Mutating a minibinder against a winged helix-turn-helix regulator

The starting design was a helical minibinder of 90 residues, modelled with its fourth helix lying across a winged helix-turn-helix transcriptional regulator from Nesterenkonia. Every structure and binding outcome here came from computation, with nothing measured.

Target, possibly one domain of the full protein: MSIRMNKLAEESGLARASELLARPWTLLIIDQLSKGPLRFTEIATSLKGISTNLLTERLRMMVAHDIARRAPGIPVSSYELTERGRSVLPALEMLRQWGEELPA

Starting design: DYEKKFENVNPKNEESLEKFGEVVLEIFQKKVKESGGNDIEGLEKIRKALDKKIDQLMEKVTDKTSKEYAILMDIRYFGILFLEEIKARQ

In silico complex, binder last:
Amino acid sequence: MSIRMNKLAEESGLARASELLARPWTLLIIDQLSKGPLRFTEIATSLKGISTNLLTERLRMMVAHDIARRAPGIPVSSYELTERGRSVLPALEMLRQWGEELPA
Amino acid sequence: DYEKKFENVNPKNEESLEKFGEVVLEIFQKKVKESGGNDIEGLEKIRKALDKKIDQLMEKVTDKTSKEYAILMDIRYFGILFLEEIKARQ
Repeated sequence: MSIRMNKLAEESGLARASELLARPWTLLIIDQLSKGPLRFTEIATSLKGISTNLLTERLRMMVAHDIARRAPGIPVSSYELTERGRSVLPALEMLRQWGEELPA
Repeated sequence: DYEKKFENVNPKNEESLEKFGEVVLEIFQKKVKESGGNDIEGLEKIRKALDKKIDQLMEKVTDKTSKEYAILMDIRYFGILFLEEIKARQ
């Protein structure tokens, strides 16, 4: 079975998405921001166990890849999902439902 | 002189701290506009001055669960992440 150029691009896209989204906490941060803009400390509080160093690194990555941004018109410390970040939400919802059905 | 704009902040007053955050944003935005985003060293000096001021203010806020402490942390991490955003655009 030969691999077509379109299939290689699709597999590359999943690999690229995995490199960004499969890191610990990243999908959970996206989930929290989906509910509205949050300050740095509000994100940290909502995600029990995340260190401020790790949250900083994840937000930096998300900003660099246009997944999140500083919320416009809101004072200095709030972050929100970009349109690209919001485009992940359908996949995140499927993963949430899959995870909720796992055996205890 | 941005250091003078860091003066007269009451760390025990939530409104004063939120206004401080607005001043910090304005200072960073003005610096980016004046330099076209090309003066990373100048932005780093402002960020370091901000860190120093945040440390001083936090010494006066003993309840680390307070909104005042949270706002100070939010402003600190704003400065860190703002500079990283500008560096990524270079």

Along the binder's helix 4, Ala70 touched the target's Thr41, while Asp74 hydrogen-bonded to that threonine and formed a salt bridge with Arg39. The binder's Tyr77 and Leu81 rested on the target's helices, Phe78 and Phe82 lay against target Arg70, Glu84 met target Arg60, and Glu85 paired with Arg70. From helix 2, the binder's Glu18 and Leu25 reached the target's Arg39 and Val76, respectively. This design was the first template, meaning the best so far, on which each mutation was made and against which it was judged.

Trial 1 changed the binder's phenylalanine 78 to tyrosine and came out about level in the prediction. The ring gave up target Arg70 for Ser77 but stayed against Val76, in the target's loop from Ile74 to Ser77. The extra hydroxyl seemed tolerated without adding anything, and the template kept phenylalanine.

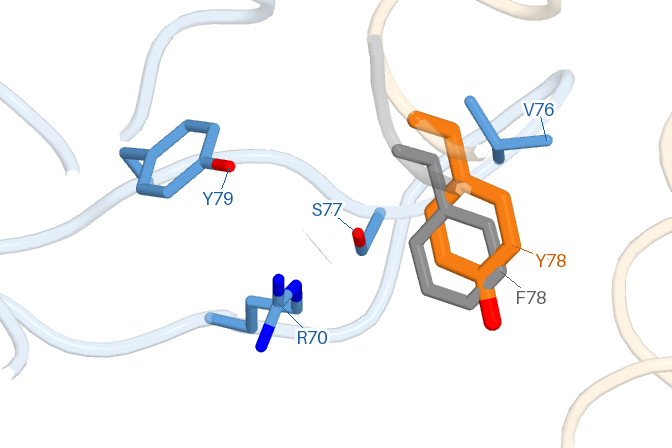
Phenylalanine 78 to tyrosine near target Arg70, Val76, Ser77 and Tyr79, with the old side chain gray, the new one orange and the target's residues blue. These views use one predicted model apiece and draw its polar contacts as dashes; the text goes by what most predictions agree on, which may be fewer bonds.

Trial 2, alanine 70 to lysine, made the design more likely to bind, by the model. Both side chains packed on target Thr41, though lysine's long stem may have covered it better. Binder Ile71 and Asp74 also gained contact with target Pro75, and binder Glu18 left target Arg39 for Ile74, while binder Leu25 loosened from target Val76. Lys70 joined the template.

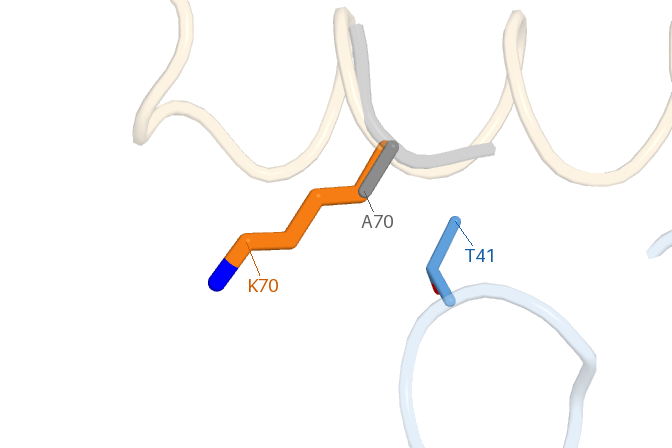
Alanine 70 to lysine, beside target Thr41.

In trial 3, arginine 47 to lysine came out behind in the prediction. Neither residue, on the binder's helix 3, steadily touched the target, so any effect was presumably indirect. Binder Glu18 returned to target Arg39, and the loop contacts gained with Lys70, to target Ile74 and Pro75, disappeared.

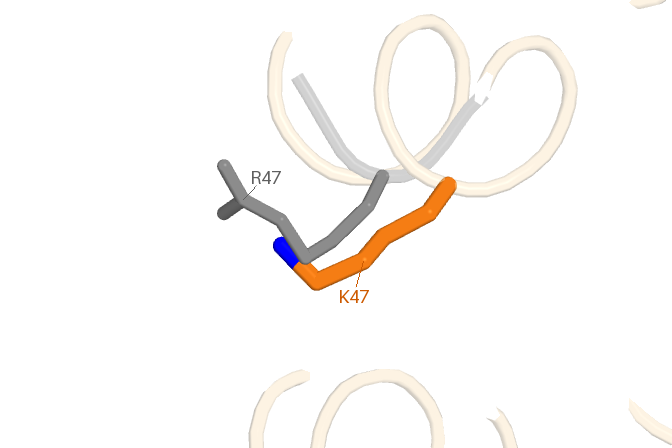
Arginine 47 to lysine, with no target residue close enough to draw.

Trial 4 changed glutamate 18 to proline, and the model judged binding far less likely. Glutamate had packed on target Ile74, whereas proline made no lasting contact, and binder Asp74 and Ile75 both left target Pro75. Proline lacks a backbone amide hydrogen and may have disturbed helix 2.

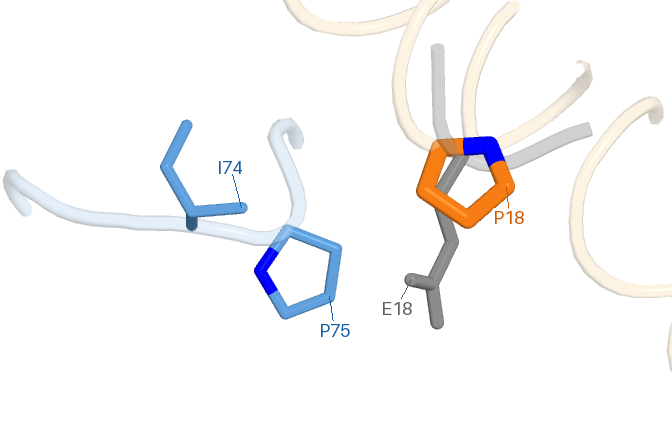
Glutamate 18 to proline, near target Ile74 and Pro75.

Glutamate 85 to methionine, in trial 5, fell far behind in the prediction. In the template, glutamate packed on target Val63, formed a salt bridge with Arg70 and hydrogen-bonded to Tyr79. Methionine kept only the packing, suggesting that the carboxylate's interactions with these two strand residues mattered.

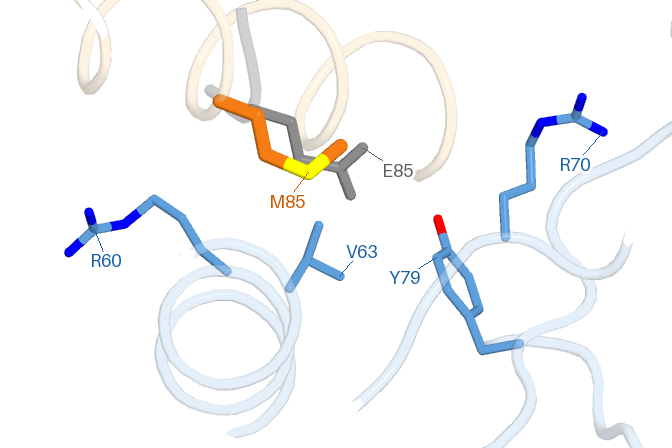
Glutamate 85 to methionine, among target Arg60, Val63, Arg70 and Tyr79.

With tyrosine 77 changed to leucine in trial 6, the design was much less likely to bind, by the model. Tyrosine had packed on target Phe40 and Thr52 and hydrogen-bonded to the latter. Leucine touched Phe40 and Thr56 but lost Thr52, probably because it was shorter and had no hydroxyl.

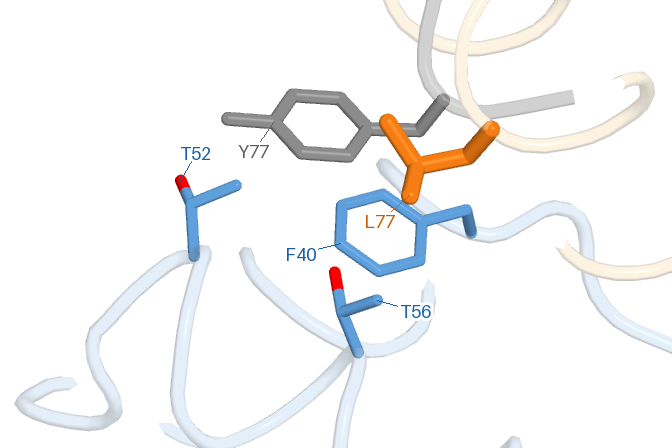
Tyrosine 77 to leucine, with target Phe40, Thr52 and Thr56.

Trial 7 took phenylalanine 78 to arginine and came out far behind in the prediction. The variant could not be placed reliably on the target, so its contacts were unknown. Putting a positive charge where a ring had rested on target Arg70 and Val76 was a plausible cause.

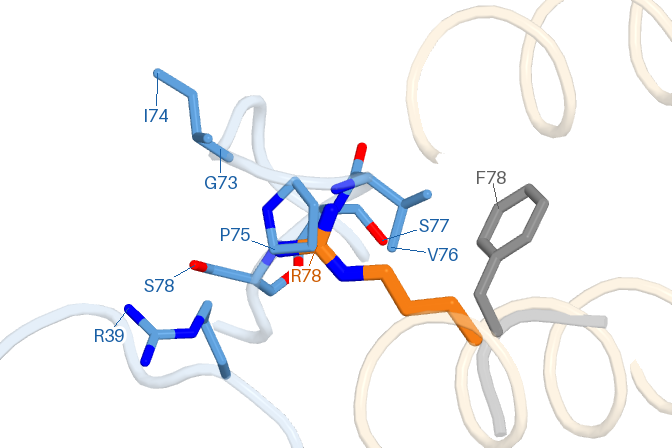
Phenylalanine 78 to arginine, laid onto the earlier design's pose, near target Arg39 and the stretch from Gly73 to Ser78.

Phenylalanine 78 to leucine followed in trial 8 and lowered the modelled likelihood of binding. Leucine only grazed target Arg70 and Ser77 and lost Val76. Since tyrosine had been tolerated, the site appeared to need a broad ring as well as hydrophobic character.

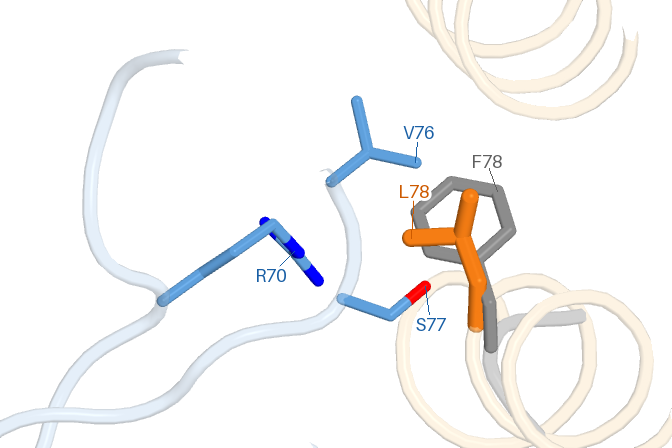
Phenylalanine 78 to leucine, with target Arg70, Val76 and Ser77.

In trial 9, phenylalanine 82 to glutamine ended up behind in the prediction. The template's ring only brushed target Arg70, whereas glutamine hydrogen-bonded to it. The new bond did not guarantee a gain: the loop contacts that had come with Lys70 were lost, and the ring may have supported the binder's own packing.

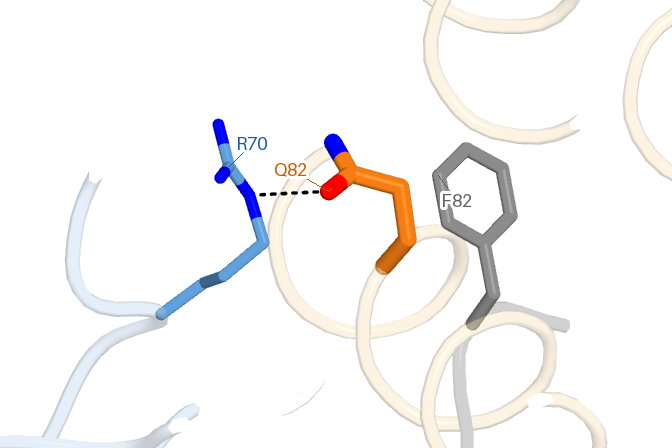
Phenylalanine 82 to glutamine, beside target Arg70.

Trial 10 changed leucine 81 to tyrosine, which made binding far less likely, by the model. Leucine had nestled among target Phe40, Thr56, Leu59, Arg60 and Tyr79, and the variant had no dependable bound arrangement. A larger, rigid ring with a polar tip probably did not fit this largely hydrophobic hollow.

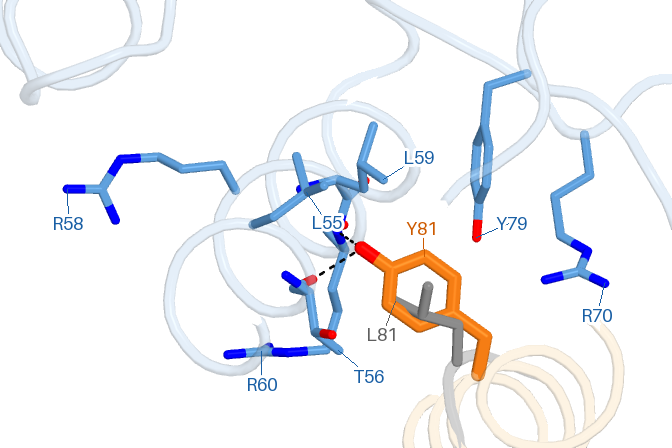
Leucine 81 to tyrosine, with surrounding target residues including Thr56, Leu59, Arg60 and Tyr79.

Phenylalanine 78 to isoleucine, in trial 11, landed far behind in the prediction. Isoleucine packed on target Ser77 instead of Arg70 and Val76, and binder Lys70 lost target Thr41. Like leucine it lacked a ring, and its branching near the backbone may have made the fit poorer still.

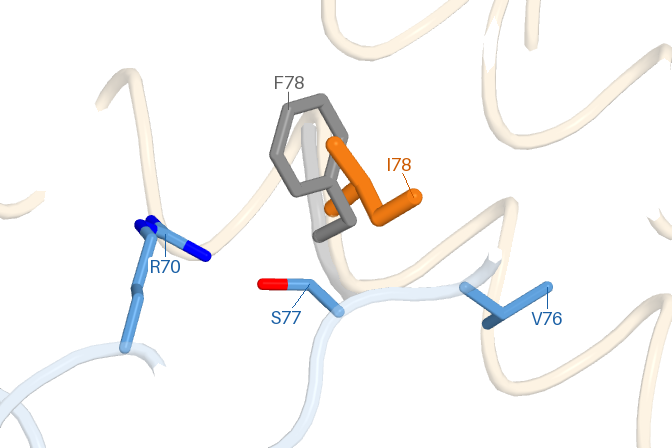
Phenylalanine 78 to isoleucine, with target Arg70, Val76 and Ser77.

Trial 12 changed aspartate 74 to asparagine, and the modelled chance of binding dropped sharply. Aspartate had paired with target Arg39 and hydrogen-bonded to both the backbone and side chain of Thr41. Its nearly same-sized but neutral replacement left the model unsure where the binder sat, pointing to a need for the carboxylate.

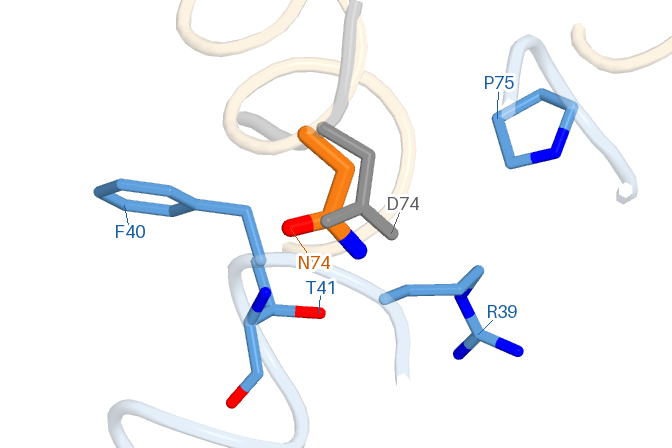
Aspartate 74 to asparagine, laid onto the earlier design's pose, with target Arg39, Phe40, Thr41 and Pro75.

In trial 13, isoleucine 80 to leucine came out far behind in the prediction. Isoleucine had only skimmed target Thr56, and leucine had no steady partner on the target. Those contacts hardly explained so large a loss, although the design again let go of the target's Ile74 and Pro75 through binder Glu18, Ile71 and Asp74.

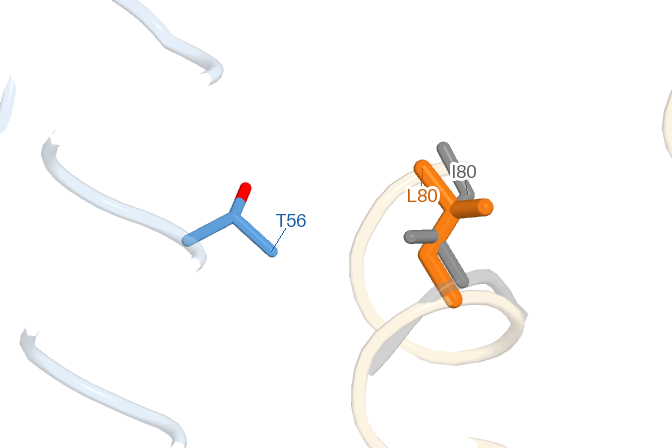
Isoleucine 80 to leucine, near target Thr56.

Trial 14, glutamate 85 to tyrosine, left the design less likely to bind, by the model. Like methionine, tyrosine kept target Val63 but lost the bonds to Arg70 and Tyr79. The setback was smaller, but it again suggested that packing could not replace the carboxylate.

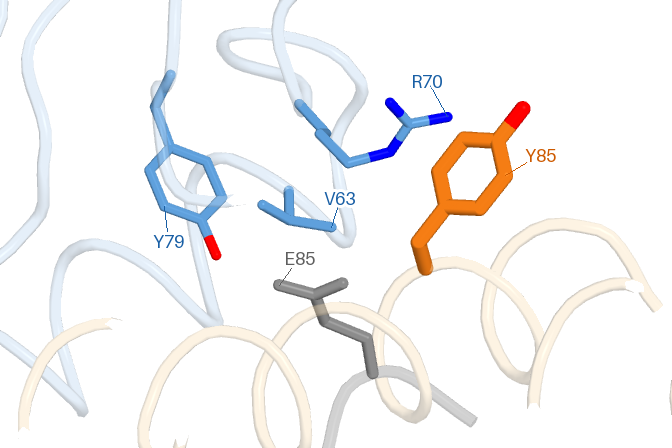
Glutamate 85 to tyrosine, with target Val63, Arg70 and Tyr79.

Changing phenylalanine 78 to lysine in trial 15 put the design far behind in the prediction. As with arginine, no trustworthy placement emerged. Both results fitted the idea that a flexible, positive side chain was a poor substitute for a ring beside target Arg70.

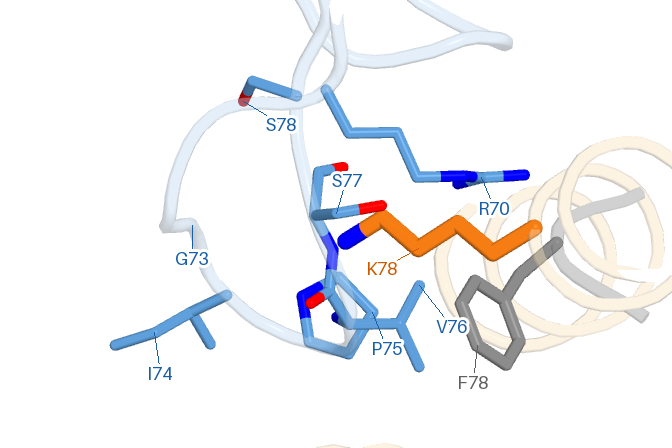
Phenylalanine 78 to lysine, laid onto the earlier design's pose, near target Arg70 and the stretch from Gly73 to Ser78.

In trial 16, isoleucine 75 to leucine made binding less likely, by the model. The side chain's contact moved from target Pro75 to Val76, as did that of binder Asp74. The two isomers differ only in branching, so shape probably influenced how helix 4 met the loop.

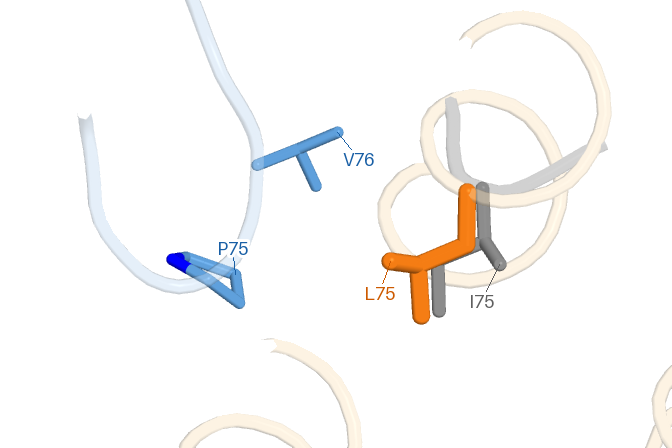
Isoleucine 75 to leucine, against target Pro75 and Val76.

Trial 17 changed aspartate 74 to glutamate and came out far behind in the prediction. The salt bridge to target Arg39 and the hydrogen bonds to Thr41 survived, but the residue left Pro75, and binder Lys70 came off Thr41. The longer side chain may have altered the spacing; taken with asparagine, this suggested that both charge and length mattered.

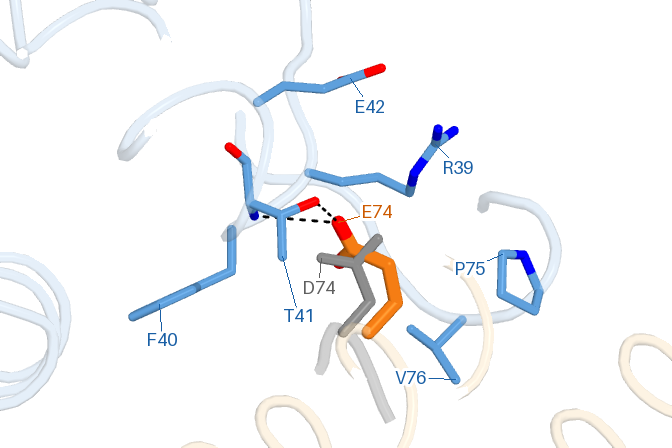
Aspartate 74 to glutamate, with target Arg39, Phe40, Thr41, Glu42, Pro75 and Val76.

After phenylalanine 82 was changed to glutamate in trial 18, the model found binding much less likely. Despite its opposite charge, glutamate formed no salt bridge with target Arg70 and made only glancing contact, as the ring had. Both polar replacements had now lost ground, consistent with a structural role for phenylalanine.

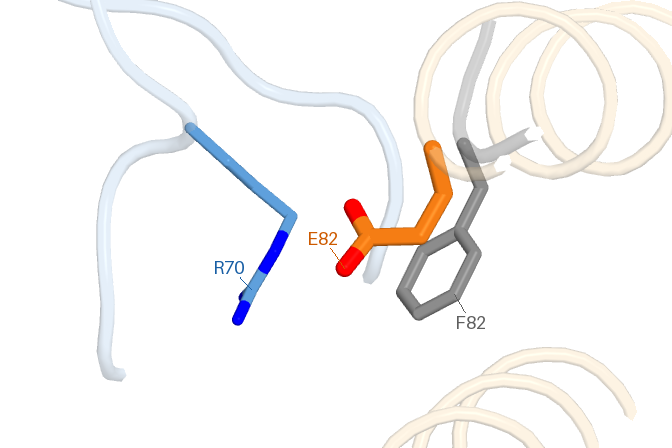
Phenylalanine 82 to glutamate, beside target Arg70.

Trial 19, leucine 25 to glutamate, came out ahead in the prediction. Leucine, on helix 2, had scarcely reached target Val76. Glutamate packed on Val76 and Ser77 and hydrogen-bonded to the serine's backbone and side chain, while binder Glu22 gained a backbone-to-backbone hydrogen bond with target Pro75. The carboxylate apparently satisfied polar groups on the loop that leucine could not, and Glu25 entered the template.

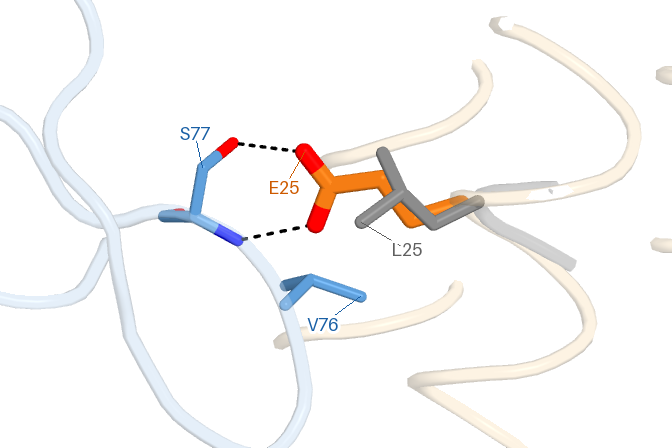
Leucine 25 to glutamate, with target Val76 and Ser77.

The best design overall thus carried alanine 70 to lysine and leucine 25 to glutamate. It came out far ahead of the start in the prediction, with a confidently modelled interface.

Final design: DYEKKFENVNPKNEESLEKFGEVVEEIFQKKVKESGGNDIEGLEKIRKALDKKIDQLMEKVTDKTSKEYKILMDIRYFGILFLEEIKARQ

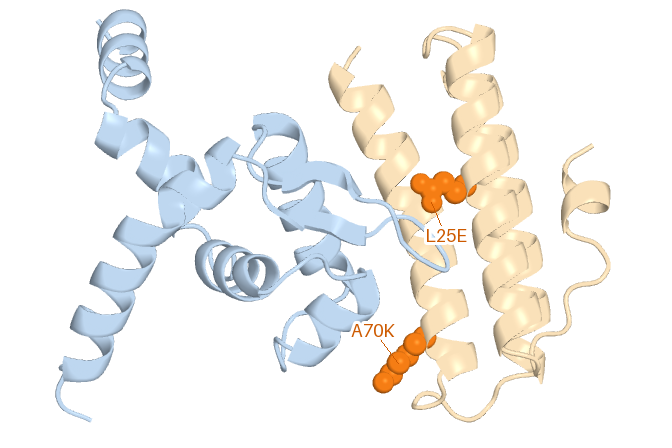
The whole final complex, with the target pale blue, the binder pale orange and the side chains that differ from the start as orange spheres.

For this target, the predictions favored a binder whose helix 4 held a hydrophobic center between acidic anchors. The anchors were Asp74, short and charged, for target Arg39 and Thr41, and Glu85 for target Arg70 and Tyr79. Between them, the model preferred tyrosine at 77 to reach target Phe40 and Thr52, an aromatic ring at 78 against target Val76, and leucine at 81 in the hollow by target Leu59. At the edges it favored Lys70 over target Thr41, Ile75 on target Pro75, and Glu25 hydrogen-bonding to target Ser77.

The predictions argued against neutralizing either anchor, lengthening residue 74, putting positive or aliphatic side chains at 78, crowding 81 with tyrosine, or placing proline at 18. They also favored keeping the binder's Arg47, Ile80 and Phe82, whose replacements fared worse even though these residues had little or no contact with the target.